Editing a nanobody against an Edwardsiella ABM domain-containing protein

The target, an ABM domain-containing protein from Edwardsiella: MSEVRIVATLVASAGQQEAVRHAALQLVEPSRAEAGNVRYDLHQEEGQAATLVFFEIWQSPQALTQHEKSAHFAAFLQAIEGRCASVEITRLRQIA

The starting binder, a nanobody: QVQLQESGGGLVQPGGSLRLSCAASGSLLRFADLGWYRQAPGKQRELVAAISFTGKTNYADSVKGRFTISRDNAKNTVYLQMNSLKPEDTAVYYCTAKGFYSIDPYWGQGTQVTVSS

Predicted structure:
């Protein structure tokens, strides 16, 4: 009944850092423009140029589903295909 | 939530063919990566074939040239065409789907394929 809170961590493969970073940057503003988006922030881990972290809050599971169907998300996935060493998704419940 | 249902398994003679289907119900994401795994008795589950949401395919060496994975996004269905079947292909075949935000892949219940004389 509640917001969906996500930390998504992407580690680019060797030689792919710029391509992944570019794709991730292109995703930010269109995602923030979605009606169901509460927060969509992109970070680069300090000291780890290949590691990007998204902080995402969506109003509902349905809002996240709409994001996953979006043209901008499809473009992002196409741009990073085969270029990440790992993608880790953590779903969170706020406790404080 | 996503549910995956395999069909098309059965008993077939060596050299024969089968076509496995896996239909998604619920809210399967058309941008999911889809795949087939198999597990023979006493063996570890192994990847057979995978297809990305853009249609890029990947196959285990043991099935290259004999098996073809495809997807029909309009029907939320992934297929595995299995030709030139060998007894070594006998296994339970599992359909999988993994979206970008999925923590774990979704798995079907499996369909038995038996290749014997």

The site spans target helices carrying L64, H67, E68, F73 and L77 and strands carrying I6, E56, V87, I89 and R91. In the binder's CDR3 loop, F100 rests on target F73, L77, V87 and I89. Binder Y101 lies among target I6, L64, E68, F73 and I89, with hydrogen bonds to E56 and H67 and a backbone hydrogen bond to R91. Binder I103 also meets R91, and F53 in CDR2 leans on target L77.

Numbering is sequential along each chain and follows no antibody scheme. All structures and outcomes are computed, and none is confirmed by experiment. Each candidate carries edits to the best binder so far, called the parent, and is compared with it.

Problem: Would F to D at position 31, with F to L at position 100, be expected to raise or lower binding?

Solution: Lower it greatly, most likely. The candidate has no reliable pose. Leucine may fill the hydrophobic patch under binder F100 poorly, while aspartate puts a charge where F31 grazes target A74 and L77. Either could be responsible.

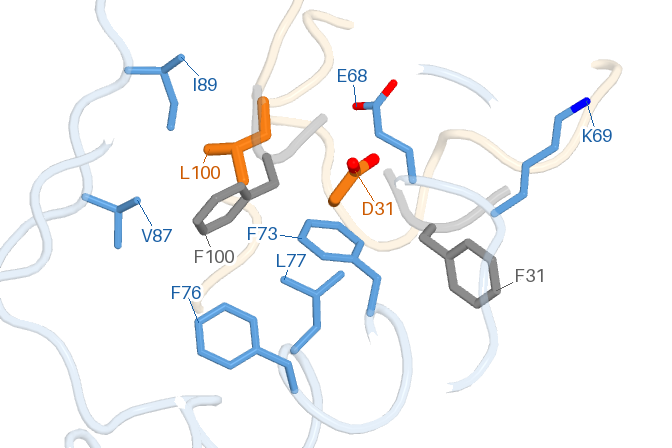
F to D at position 31 and F to L at position 100, with old side chains gray, new ones orange, and target residues including F73 and L77 blue. These views use one predicted model apiece and draw its polar contacts as dashes; only those that persist from model to model count as bonds in the text.

Problem: With F to Y at position 53 and T to E at position 54, is binding tightened or loosened?

Solution: Loosened, by the prediction. Binder F53 touches target L77 in the parent, while T54 has no steady partner. Added polarity may suit this nonpolar spot badly, but the new pose is too uncertain to tell.

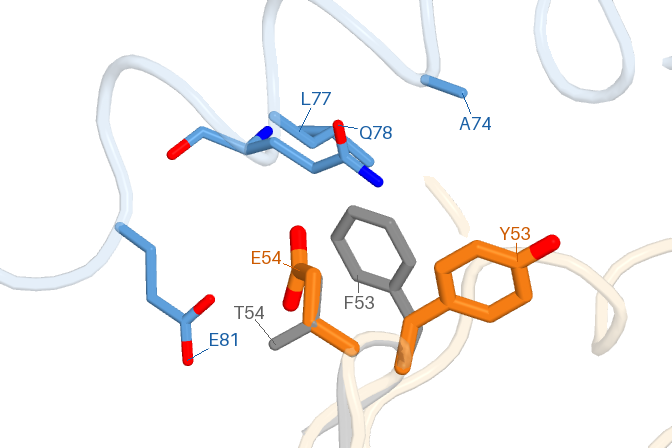
F to Y at position 53 and T to E at position 54, overlaid on the parent's pose near target L77 and E81.

Problem: Does a candidate with F to W at position 100 and Y to R at position 101 bind more tightly or more loosely than the parent?

Solution: Far more loosely, as modelled. Both central rings are replaced, and no dependable pose emerges. Tryptophan may be too bulky, and arginine may fit poorly among the tyrosine's hydrophobic neighbours.

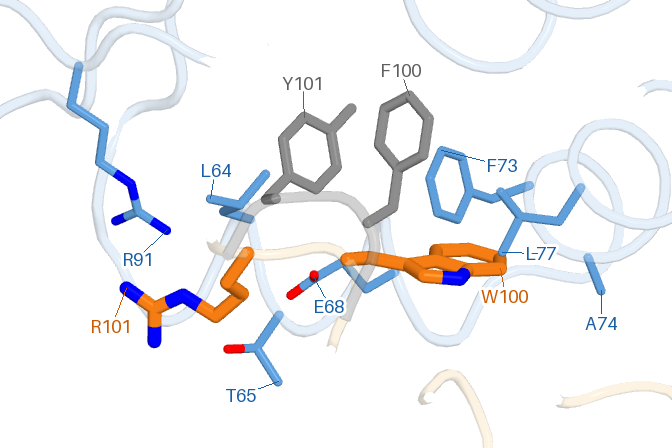
F to W at position 100 and Y to R at position 101, overlaid on the parent's pose near target L64, E68 and F73.

Problem: Could S to I at position 52, with F to I at position 100, cost the binder some grip?

Solution: Yes, the predicted grip loosens sharply. The binder cannot be placed with confidence. Its S52 has no steady contact to lose, so suspicion falls on position 100, where branched isoleucine may not reproduce a flat ring's packing.

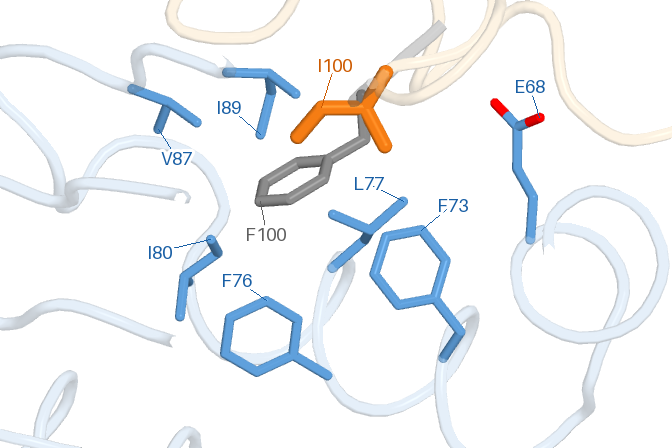
F to I at position 100, with target F73, L77, V87 and I89.

Problem: Would F to W at position 53, with F to L at position 100, raise or lower binding?

Solution: Lower it, the prediction says. Both edits replace rings that touch target L77. Without a trustworthy pose, the contacts cannot explain why the loss is milder than in the earlier candidate with L100.

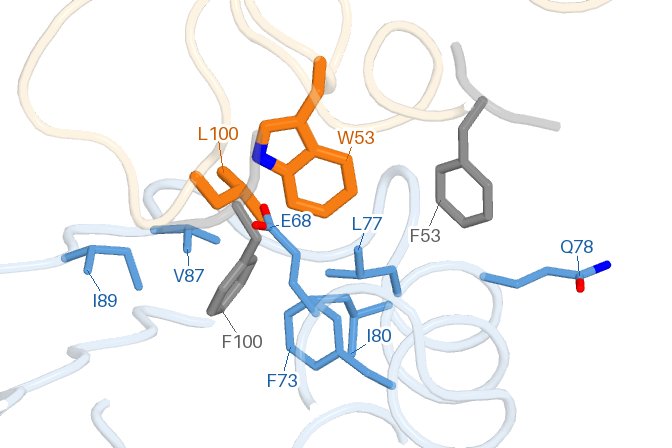
F to W at position 53 and F to L at position 100, with target F73, L77 and I80.

Problem: With I to P at position 103, is binding tightened or loosened?

Solution: Seemingly neither; predicted binding is about the same, and the parent stays. Proline gives up the contact with target R91, while binder S27 and L28 settle against target K69 and E68 respectively, perhaps in compensation.

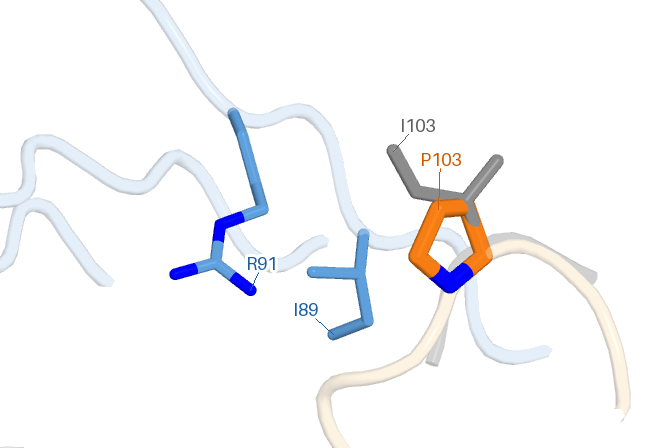
I to P at position 103, with target I89 and R91.

Problem: Does Y to R at position 101, on its own, make the binder hold more tightly or more loosely?

Solution: Much more loosely, by the computation. No convincing pose remains. Although target E56 and E68 are acidic, a positive charge apparently cannot replace a ring that both fills a hydrophobic space and makes hydrogen bonds.

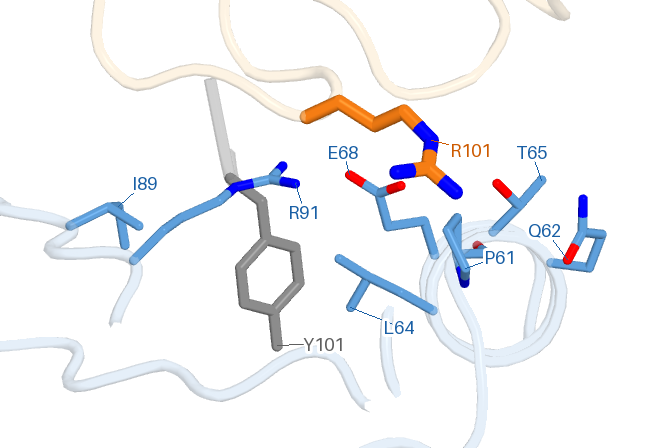
Y to R at position 101, overlaid on the parent's pose near target L64, E68 and R91.

Problem: Could R to G at position 30 cost the binder some grip?

Solution: No, the predicted grip tightens greatly, and this candidate becomes the parent. Binder R30, in CDR1, only brushes target K69, and G30 only brushes E68 and L77. Binder L29 gains contact with target E81, while I103 leaves target R91. These small changes hardly explain the gain; losing a long side chain or adding flexibility may let the loop settle better.

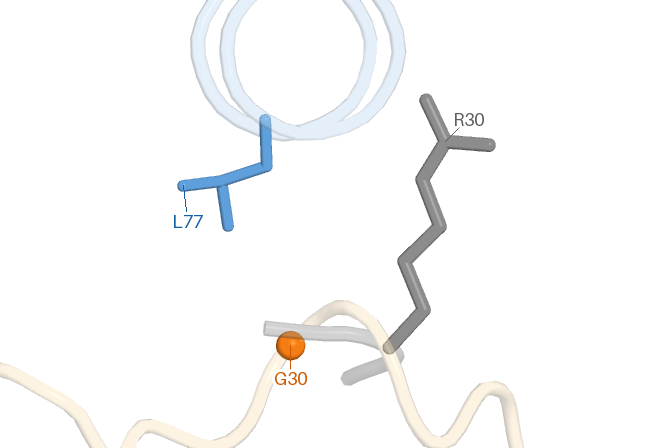
R to G at position 30 near target L77, with the old binder overlaid on the new pose.

Problem: Would F to L at position 53, with S to T at position 102, be expected to raise or lower binding?

Solution: Lower it steeply, most likely. Binder F53 now lies against target L77, I80 and V87, whereas leucine reaches I80 and E81. Binder T102 skims target E68, as serine does, and also R91. Lost hydrophobic packing seems the likelier cause, though neither edit is isolated.

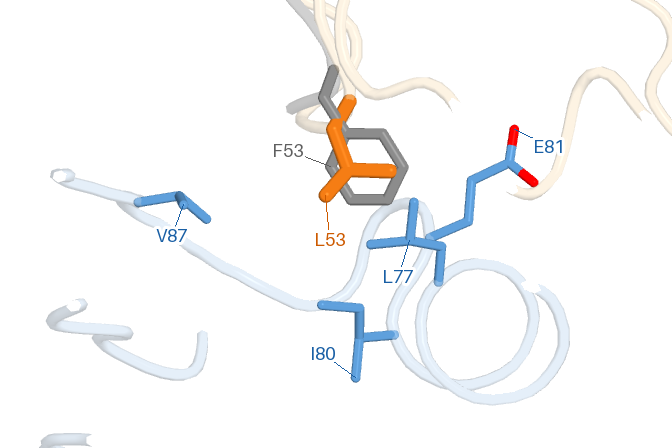
F to L at position 53, with target L77, I80, E81 and V87.

Problem: With G to H at position 99 and Y to L at position 101, is binding tightened or loosened?

Solution: Greatly loosened, as predicted, and the pose is unresolved. Leucine lacks the tyrosine's ring and the hydroxyl that can bond to target E56. Histidine may also crowd the spot where binder G99 grazes target E68.

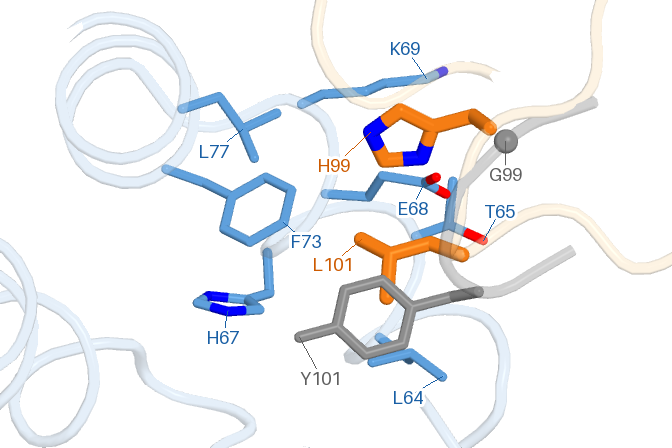
G to H at position 99 and Y to L at position 101, overlaid on the parent's pose near target H67, E68 and F73.

Problem: Does a candidate with T to V at position 54 and G to R at position 55 bind more tightly or more loosely?

Solution: More tightly, as modelled, and both edits pass into the parent. Valine keeps threonine's contacts with target C84, A85 and S86. Arginine forms a salt bridge with target E81, where glycine has no steady partner. That pairing plausibly helps, though valine may contribute.

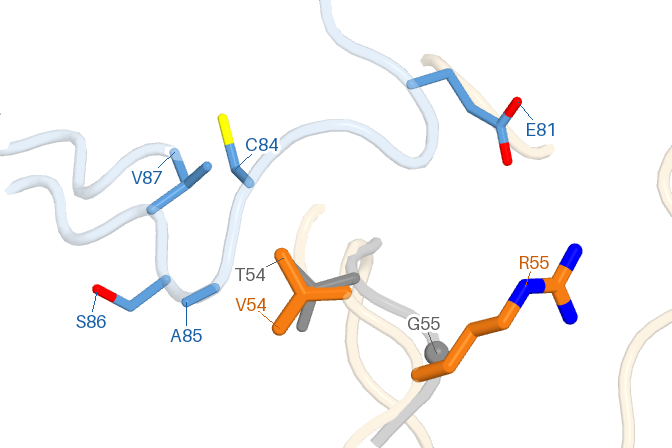
T to V at position 54 and G to R at position 55, with target E81, C84, A85 and S86.

Problem: Could D to E at position 33, with S to Q at position 102, cost the binder some grip?

Solution: No, the computed grip tightens, making this the parent. Glutamine, longer than serine, turns a glancing contact with target E68 into a hydrogen bond. Binder position 33 has no steady contact before or after, but an indirect contribution remains possible.

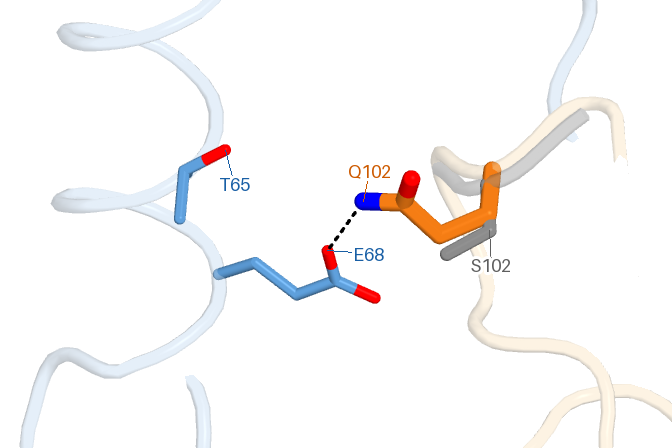
S to Q at position 102, with target T65 and E68.

Problem: Would L to E at position 29, with F to A at position 100, be expected to raise or lower binding?

Solution: Lower it greatly, in all likelihood. No reliable pose is found. Alanine is probably too small to cover target F73, L77, V87 and I89. Binder L29 has no steady contact in this parent, though a new charge there could matter.

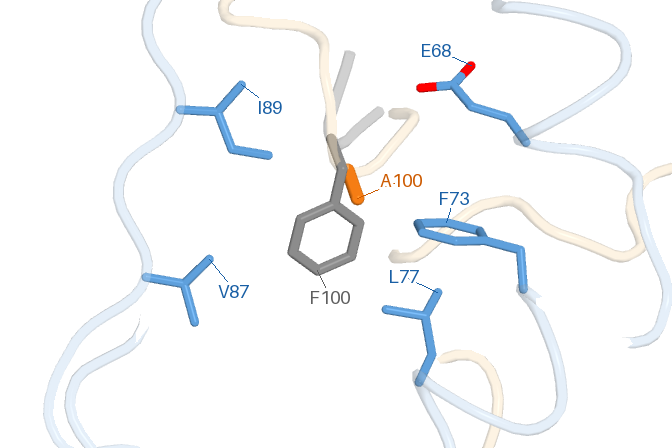
F to A at position 100, with target F73, L77, V87 and I89.

Problem: With L to E at position 29 alone, is binding tightened or loosened?

Solution: Loosened, by the look of the prediction. The new glutamate sits near target E81, where like charges presumably repel. The loss is smaller than in the previous candidate, suggesting that removing binder F100 does harm of its own.

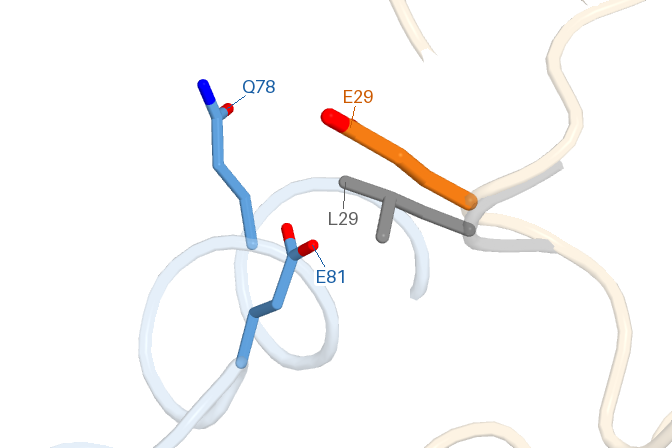
L to E at position 29, with target Q78 and E81.

Problem: Do F to H at position 100 and Y to D at position 101 make binding tighter or looser?

Solution: Far looser, as computed. The pose shifts, with binder H100 on target E88 and I89, and D101 on target T90. Binder F31 moves onto target F73, L77 and V87, while binder Q102 and I103 lose their partners. The more polar pair seems ill suited to the hydrophobic centre.

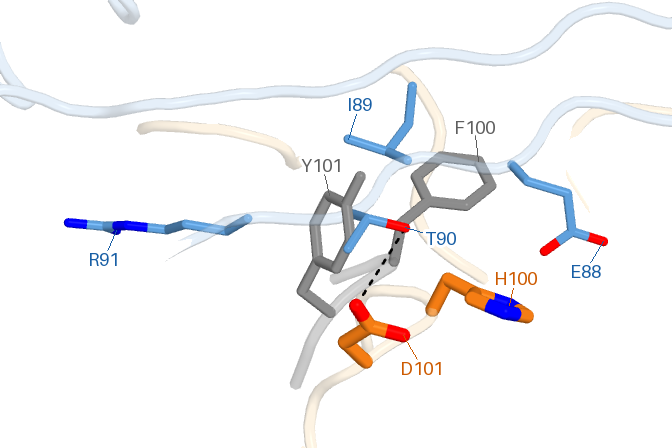
F to H at position 100 and Y to D at position 101 near target E88, I89 and T90, with the old binder overlaid on the new pose.

Problem: Could F to W at position 53, with F to V at position 100, cost the binder some grip?

Solution: Yes, the modelled grip loosens severely. Valine retains only target I89, and tryptophan trades target L77 for E81. The pose shifts, bringing binder F31 onto target F73, L77 and I80. Binder Y101 loses its hydrogen bond to target E56, and binder V54 and K56 lose their hold on target A85, so the disruption appears to spread beyond the edits.

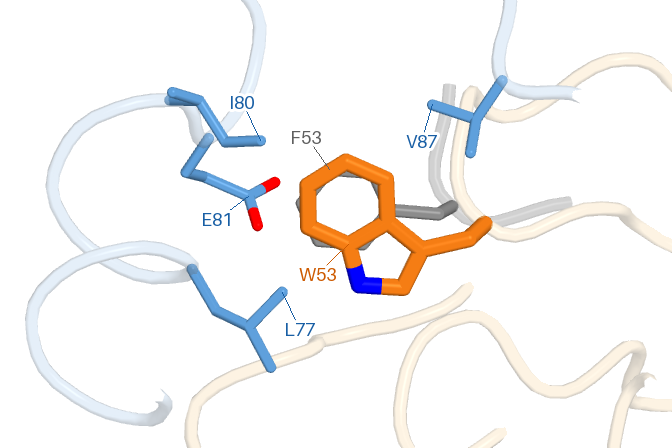
F to W at position 53, with target L77, I80, E81 and V87.

Problem: Would L to A at position 29, with Y to F at position 101, be expected to raise or lower binding?

Solution: Lower it, most likely. Phenylalanine keeps most of the packing and gains a backbone hydrogen bond to target R91, but loses the bonds to E56 and H67. Binder Q102 and I103 also lose their contacts. Position 29 has no steady partner either way, so the missing hydroxyl is the likelier cause, though unproven.

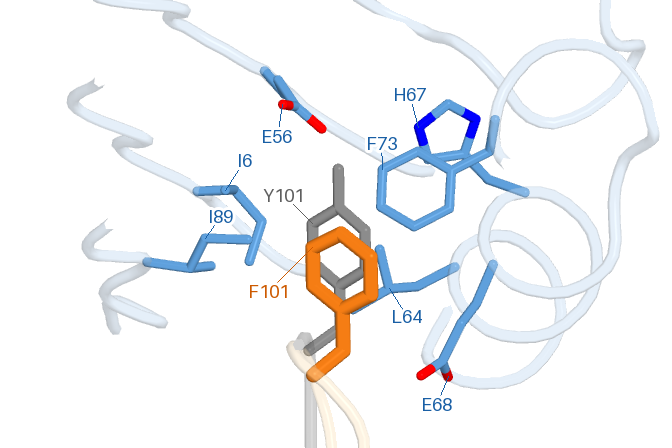
Y to F at position 101, with target I6, E56, H67 and F73.

The best design carries G30, E33, V54, R55 and Q102, and is predicted to bind far better than the start, with a confidently modelled interface.

Its sequence: QVQLQESGGGLVQPGGSLRLSCAASGSLLGFAELGWYRQAPGKQRELVAAISFVRKTNYADSVKGRFTISRDNAKNTVYLQMNSLKPEDTAVYYCTAKGFYQIDPYWGQGTQVTVSS

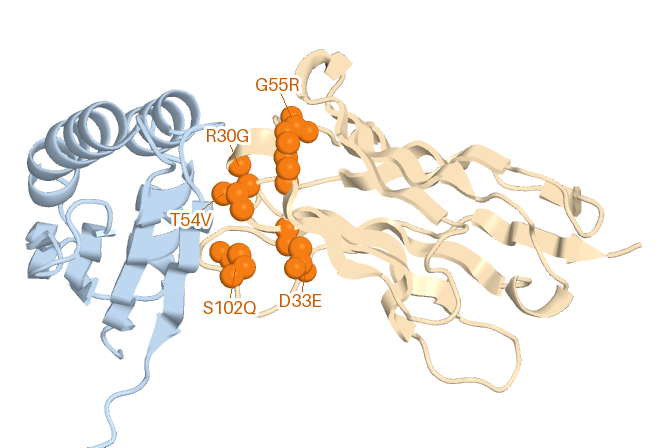
The final complex, with the target pale blue, the binder pale orange, and side chains that differ from the start as orange spheres.

For this target, the predictions favor an aromatic core on the binder. Y101 offers a ring for packing and a hydroxyl for target E56 and H67. F100 covers target F73, L77, V87 and I89, and F53 covers target L77 and I80. Every candidate replacing one of these rings fares worse, although most carry a second edit.

Around that core, the predictions favor glycine at binder position 30, the one gain traced to a single edit. They also favor valine at 54 against target C84 to S86, a positive side chain at 55 facing target E81, and a long hydrogen-bonding one at 102 reaching target E68, each supported only as part of a pair. Binder K56 bonds to the backbone of target A85, while the contact between binder I103 and target R91 appears dispensable. The predictions argue against shrinking or charging the central rings, removing the hydroxyl of Y101, or placing a negative charge near target E81.